The only cysteine in the target, a phage tail assembly chaperone-like domain-containing protein from Sphingomonadales, lay on a strand within the binding site. Around it were loops and helices offering both nonpolar and charged surfaces.

Target sequence: MALFFSASICGFFDDGVHSVIPSDAREITRARHAELMDSASAGMLIAANENGDPVALEPPPPDDAELRRRLRAERDRLLAASDFTQLPDSPLTDELRADWAAYRQALRDLPETVTDPAAVEWPVAPA

Starting 65-residue minibinder: SLELYEELEDYIYENIMDKEDYPEIDVQILSYWRVGGSRVADVKVIWYDEDDGEWKSEEYDIELD

Structure prediction before any mutation:
Amino acid sequence: MALFFSASICGFFDDGVHSVIPSDAREITRARHAELMDSASAGMLIAANENGDPVALEPPPPDDAELRRRLRAERDRLLAASDFTQLPDSPLTDELRADWAAYRQALRDLPETVTDPAAVEWPVAPA
Amino acid sequence: SLELYEELEDYIYENIMDKEDYPEIDVQILSYWRVGGSRVADVKVIWYDEDDGEWKSEEYDIELD
Repeated sequence: MALFFSASICGFFDDGVHSVIPSDAREITRARHAELMDSASAGMLIAANENGDPVALEPPPPDDAELRRRLRAERDRLLAASDFTQLPDSPLTDELRADWAAYRQALRDLPETVTDPAAVEWPVAPA
Repeated sequence: SLELYEELEDYIYENIMDKEDYPEIDVQILSYWRVGGSRVADVKVIWYDEDDGEWKSEEYDIELD
């Protein structure tokens, strides 16, 4: 079984798994693939160089607008994940329900109060 | 890491795409960040569409625990 990288797709393929492999794909070692996957998990971008080989590149830093978009997206996810605490028949004590409500209000306020979207201090969910 | 890619593929097959219909996806991380104890990835999922004879892609935002 061999691993391949396709520059046109910018993707990795295993001929023991994938029935179709792009015609421009070039073989890579499993060790190189693991290095690249570690790099990507650390925040690097995988791209093709001029020879069609995979490399890990430093991504451009996100701008202020992108950081604020990510902030709002993550805030919305945390609100959705805590919606159950606000149901009328929730088994929470009144005190814990109030703590969750305060947490959720801090989440709603966060986009308007954050001064540095690259260094957001997130509210901590109640225990 | 290979573990992160496996987690993302598992998530996609559990929540987004039916593995019986899309058995051979490739997952590419476009961005990855951590916030509030969550891990968040923007991913591009790529597959070969045999009916159309084309490579297809879709992008998703994924939250992992």

All structures and binding outcomes described here were computed by a predictive model, and none was measured.

At the start, the binder's N-terminus and first helix lay against target Met37, Ala40 and Ser41. Its sheet reached from a nonpolar patch around target Ile9, Phe13 and Val20 to a charged helix bearing Arg69, Arg70 and Glu74. Each mutant was compared with the parent, meaning the best design at that point.

The first mutant changed binder glutamine 28 to phenylalanine and aspartate 61 to tryptophan, and predicted affinity fell sharply. Gln28, on the first strand, had hydrogen bonded to the backbone of target Cys10, while Asp61, on the third, had only grazed target Arg69. The mutant could not be placed reliably. A phenyl ring cannot replace the amide's hydrogen bond, but either substitution may have been responsible.

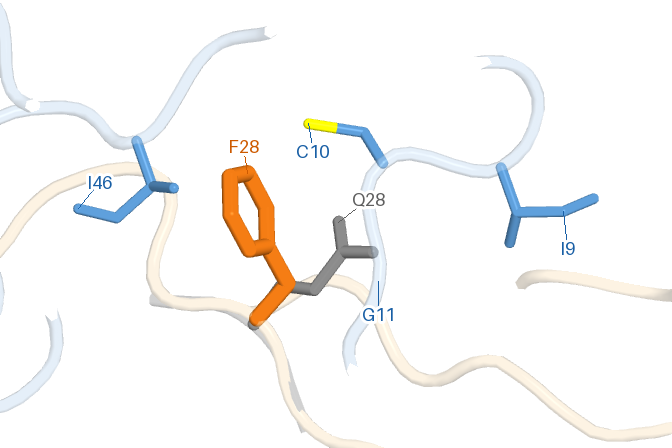
Binder glutamine 28 to phenylalanine, with the old side chain in gray, the new one in orange, and target Ile9, Cys10, Gly11 and Ile46 in blue. The close-ups each come from a single predicted structure, whose polar contacts are dashed; the text counts only contacts that most of the models share.

Changing leucine 2 to phenylalanine, in the binder's first helix, was computed to be unfavorable. Leu2 had rested against target Met37, and the mutant had no dependable binding geometry. The larger, rigid ring perhaps fitted the methionine less well than an aliphatic side chain did.

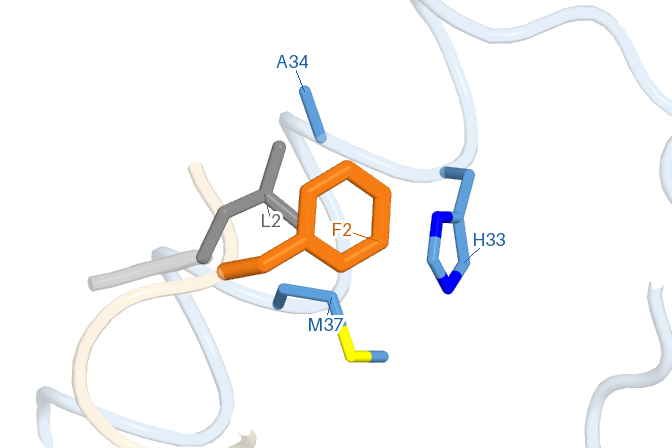
Binder leucine 2 to phenylalanine, beside target His33, Ala34 and Met37.

Aspartate 26 to tryptophan with glutamine 28 to asparagine, both on the binder's first strand, gave a large predicted loss. Asp26 had brushed target Gly11 and Phe12, next to the bond between Gln28 and target Cys10. No trustworthy complex emerged, so crowding by the indole and the shorter reach of asparagine both remained possible causes.

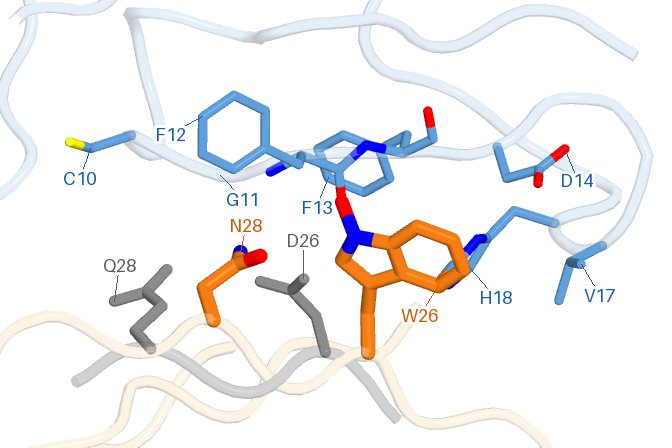
Binder aspartate 26 to tryptophan and glutamine 28 to asparagine, with target Cys10 through Asp14, Val17 and His18.

At the binder's N-terminus, serine 1 to aspartate had a strongly negative predicted effect. The Ser1 backbone had hydrogen bonded to the backbone of target Met37 and to target Ser41. The mutant's placement was uncertain, though repulsion between the new carboxylate and nearby target Asp38 was plausible.

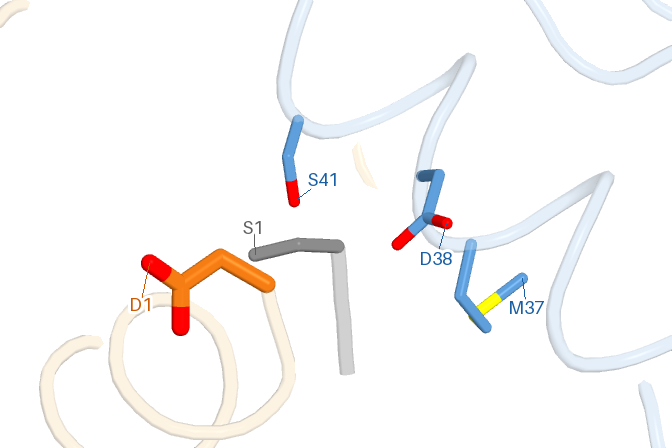
Binder serine 1 to aspartate, near target Met37, Asp38 and Ser41.

With tryptophan 33 changed to tyrosine on the first strand, the next mutant was expected to be a stronger binder. Both rings lay against target Arg70, a common pairing of aromatic and arginine side chains. Elsewhere, binder Gln28 gained packing against target Cys10, and binder Ser38 a hydrogen bond to target Glu74. The smaller ring may have let the sheet settle more closely. This mutant became the parent.

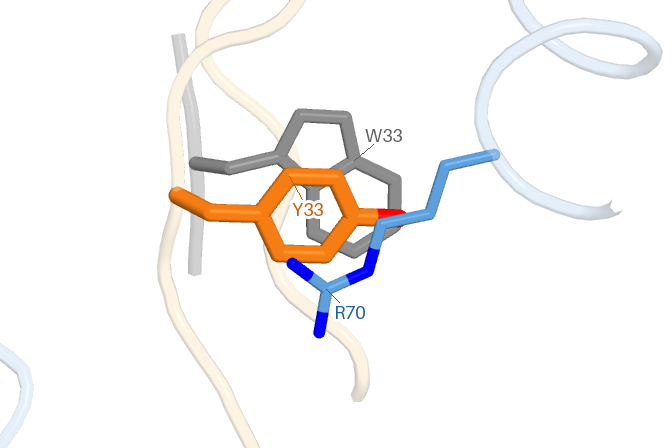
Binder tryptophan 33 to tyrosine, against target Arg70.

Predicted affinity dropped steeply when binder glutamine 28 to asparagine was combined with tyrosine 33 back to tryptophan. In the parent, Gln28 had hydrogen bonded to the backbones of target Ile9 and Cys10, and Tyr33 had covered target Arg70. The mutant could not be docked with confidence. Since it differed from the starting design only at position 28, the likely trouble was that asparagine, one methylene shorter, could not reach the target backbone.

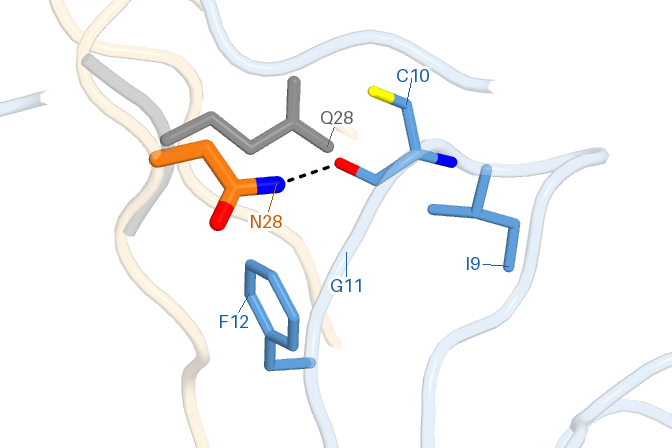
Binder glutamine 28 to asparagine, alongside target Ile9, Cys10, Gly11 and Phe12.

Binder glutamine 28 to tyrosine, made alone, was computed to be highly unfavorable. No reliable arrangement replaced the parent's contacts with target Ile9 and Cys10. Tyrosine can hydrogen bond, but its hydroxyl sits at the end of a bulky ring, so the position seemed to require glutamine's shape as well as its polarity.

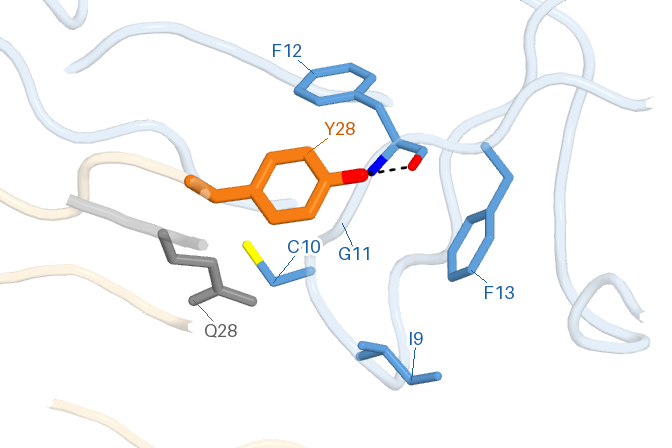
Binder glutamine 28 to tyrosine, with target Ile9 through Phe13.

A large predicted loss followed the substitution of binder serine 1 to alanine. Ala1 leaned on target Met37 and Asp38, but the backbone hydrogen bonds to Met37 and Ser41 were gone. Only a hydroxyl had been removed, which suggested that it helped hold the terminus in position for those bonds, and that charge need not explain the aspartate result.

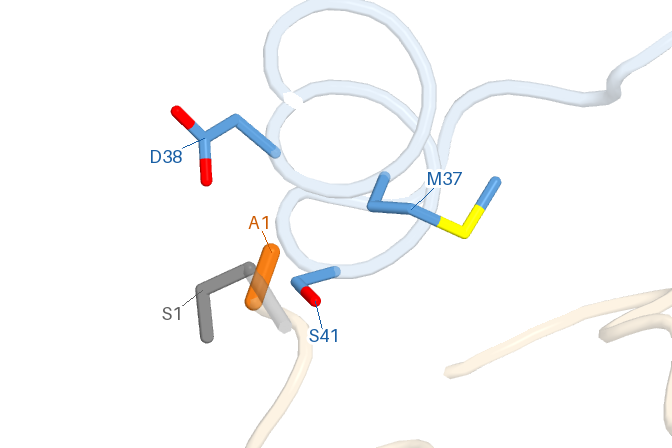
Binder serine 1 to alanine, beside target Met37, Asp38 and Ser41.

Tyrosine 48 to phenylalanine, on the binder's second strand, left predicted affinity essentially unchanged. Either ring made nonpolar contact with target Val20, so this hydroxyl appeared dispensable. The parent kept Tyr48.

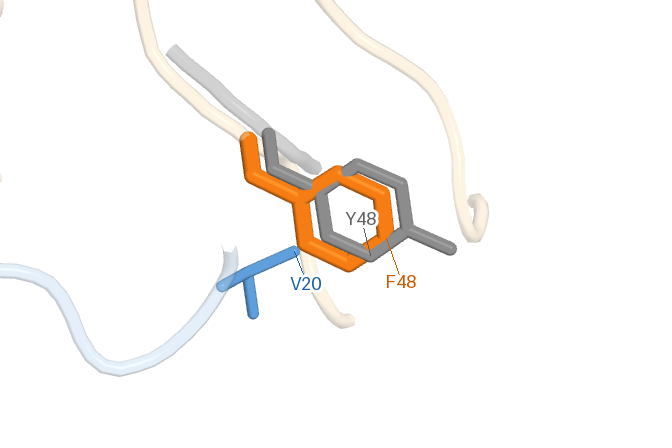
Binder tyrosine 48 to phenylalanine, against target Val20.

The mutant pairing leucine 2 to phenylalanine with serine 31 to arginine was expected to be a much weaker binder. Phe2 met target His33, whereas Leu2 had met Met37. On the first strand, Ser31 had scarcely reached target Arg70, and Arg31 now put a positive charge close to it. Repulsion probably added to the cost already seen for Phe2, although Arg31 was not tested alone.

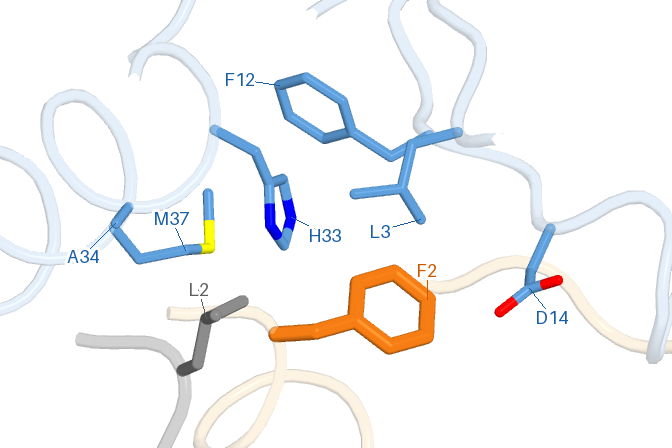
Binder leucine 2 to phenylalanine, among target Leu3, Phe12, Asp14, His33, Ala34 and Met37.

When binder aspartate 26 was changed to serine, predicted affinity rose substantially. In the parent, Asp26 had contacted target Gly11 and hydrogen bonded to the backbone of Phe12. Ser26 kept that bond and fitted against target Phe13, although binder Ile46 lost contact with target Ile9. A small, neutral hydroxyl presumably satisfied the backbone without the cost of stripping water from a carboxylate beside nonpolar residues. Ser26 was carried forward with Tyr33.

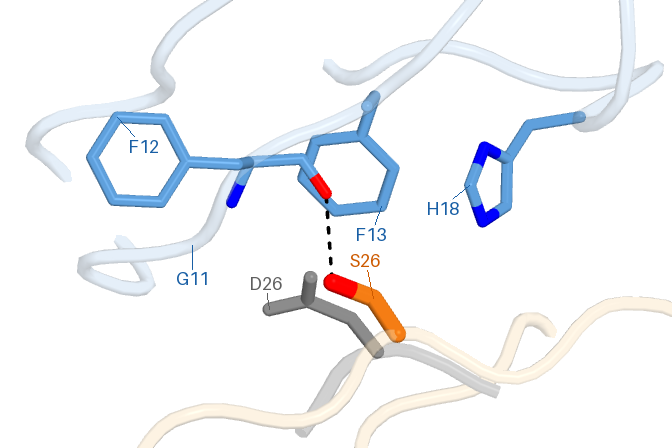
Binder aspartate 26 to serine, with target Gly11, Phe12, Phe13 and His18.

The predicted effect of binder serine 1 to arginine was negative. Arg1 only skimmed target Ala34, Met37, Asp38 and Ser41, losing the terminal hydrogen bonds and forming no salt bridge with Asp38. Binder Ile46 regained its contact with target Ile9, which evidently did not compensate.

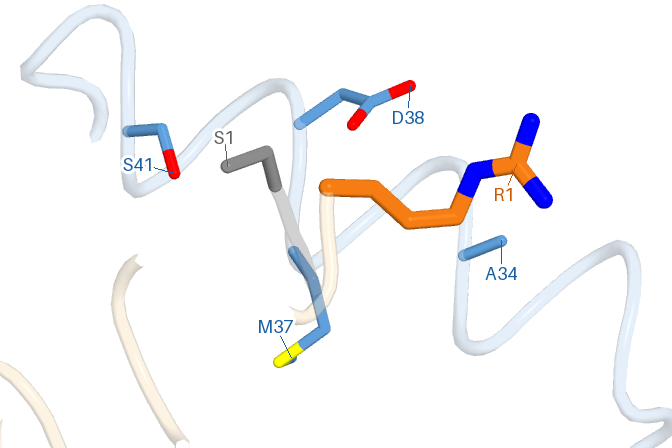
Binder serine 1 to arginine, near target Ala34, Met37, Asp38 and Ser41.

On the binder's third strand, tryptophan 55 to leucine was computed to be about neutral. Trp55 had covered target Ile9, Phe13, Val20, Ile21 and Pro22, and leucine reached all but Ile21. Binder Ile46 picked up target Ile9 and Phe13, and the binder Gly37 backbone bonded to target Glu74. Meanwhile, binder Glu24 and Ser26 lost their packing against target Ser19 and Phe13, respectively. These shifts may have cancelled out, and Trp55 stayed.

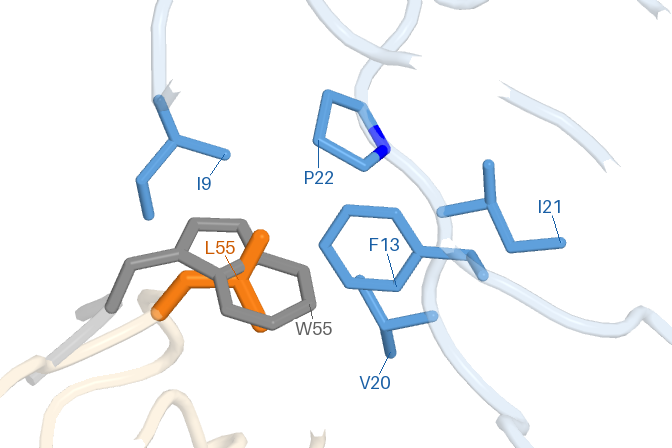
Binder tryptophan 55 to leucine, over target Ile9, Phe13, Val20, Ile21 and Pro22.

Binder serine 1 to leucine lowered predicted affinity greatly. The Leu1 backbone bonded to target Asp38 in place of Met37 and Ser41, and binder Tyr5 came away from target Ala40, while binder Ile46 again touched target Ile9. The larger residue appeared to have shifted the start of the helix. Like alanine and arginine, it failed to preserve serine's backbone bonds.

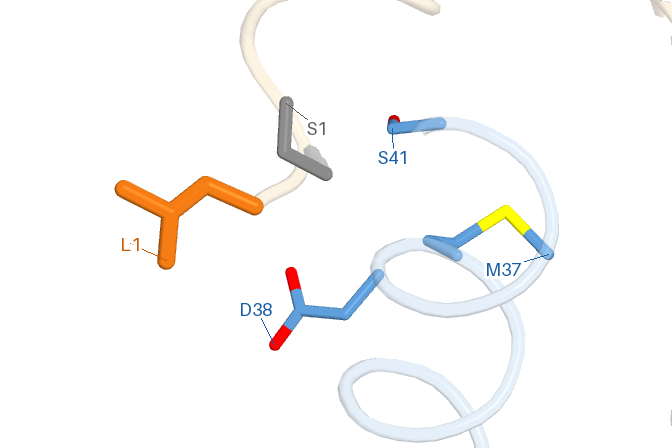
Binder serine 1 to leucine, with target Met37, Asp38 and Ser41.

Glutamate 24 to serine in a binder loop, together with lysine 44 to phenylalanine on the second strand, produced a predicted loss. Glu24 had lain along target His18 and Ser19, hydrogen bonding to both the backbone and side chain of Ser19, whereas Ser24 merely touched target Val17 and His18. Lys44 had bonded to the backbone of target Ile9, but Phe44 found no consistent partner. New contacts from binder Leu2 to target Ala34 and binder Ile46 to target Ile9 apparently did not repay the missing hydrogen bonds. The two substitutions' shares could not be separated.

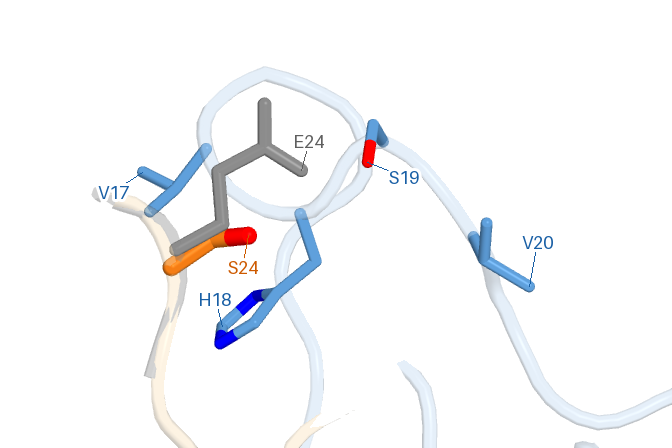
Binder glutamate 24 to serine, beside target Val17, His18, Ser19 and Val20.

Glycine 36 to asparagine in a binder loop, together with glutamate 63 to serine on the third strand, produced a predicted gain. Asn36 nestled against target Glu74 and Trp122, which glycine had hardly reached. Glu63 had formed a salt bridge with target Arg77 but also sat near the like charge of Glu74, and Ser63 shed both interactions. Target Arg69 gained a hydrogen bond from binder Tyr33 and a salt bridge with binder Asp42, while binder Ser38 lost its bond to target Glu74. Added packing, reduced repulsion or both could have been responsible. Both substitutions were kept.

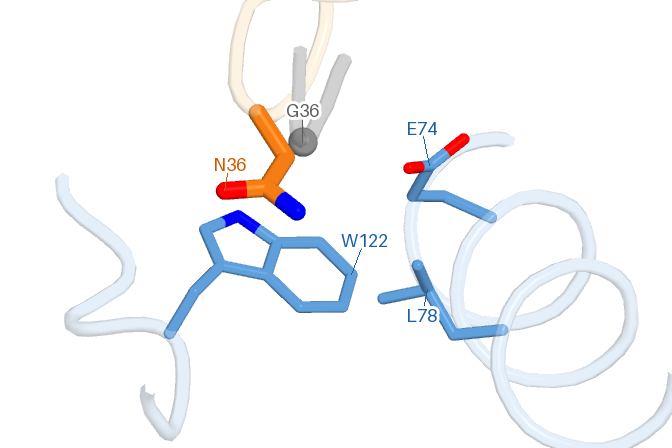
Binder glycine 36 to asparagine, near target Glu74, Leu78 and Trp122.

That mutant was the best design overall, carrying aspartate 26 to serine, tryptophan 33 to tyrosine, glycine 36 to asparagine and glutamate 63 to serine. Its interface was modelled with confidence, and it was expected to be a far stronger binder than the starting design.

Final sequence: SLELYEELEDYIYENIMDKEDYPEISVQILSYYRVNGSRVADVKVIWYDEDDGEWKSEEYDISLD

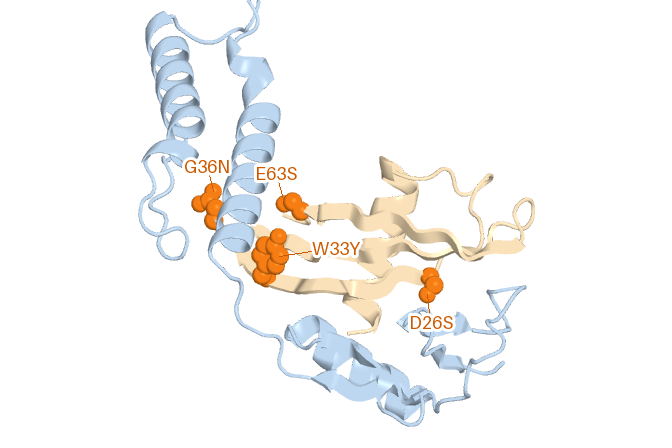
The final complex, with the target in pale blue, the binder in pale orange and the side chains that differ from the start as orange spheres.

Taken together, the predictions favored neutral polar side chains of suitable length along the target strand from Cys10 to Phe13: serine at binder position 26 and glutamine at 28, each bonded to the target backbone. Every mutant with an aromatic residue or asparagine at 28 showed a large predicted loss. Against target Met37 and Ser41, they favored binder Ser1 over aspartate, alanine, arginine and leucine, and Leu2 over phenylalanine. Binder Glu24 and Lys44 seemed worth retaining, though they were only changed together.

The nonpolar patch around target Val20 was more tolerant, accepting tyrosine or phenylalanine at binder position 48 and tryptophan or leucine at 55. At the charged helix, the predictions favored binder Tyr33 against target Arg70 and, as a pair, Asn36 and Ser63 near target Glu74 and Arg77, with binder Asp42 and Asp61 forming salt bridges to target Arg69. They argued against disturbing the binder's N-terminus, crowding the target strand with rings and, more tentatively, placing a positive charge beside target Arg70.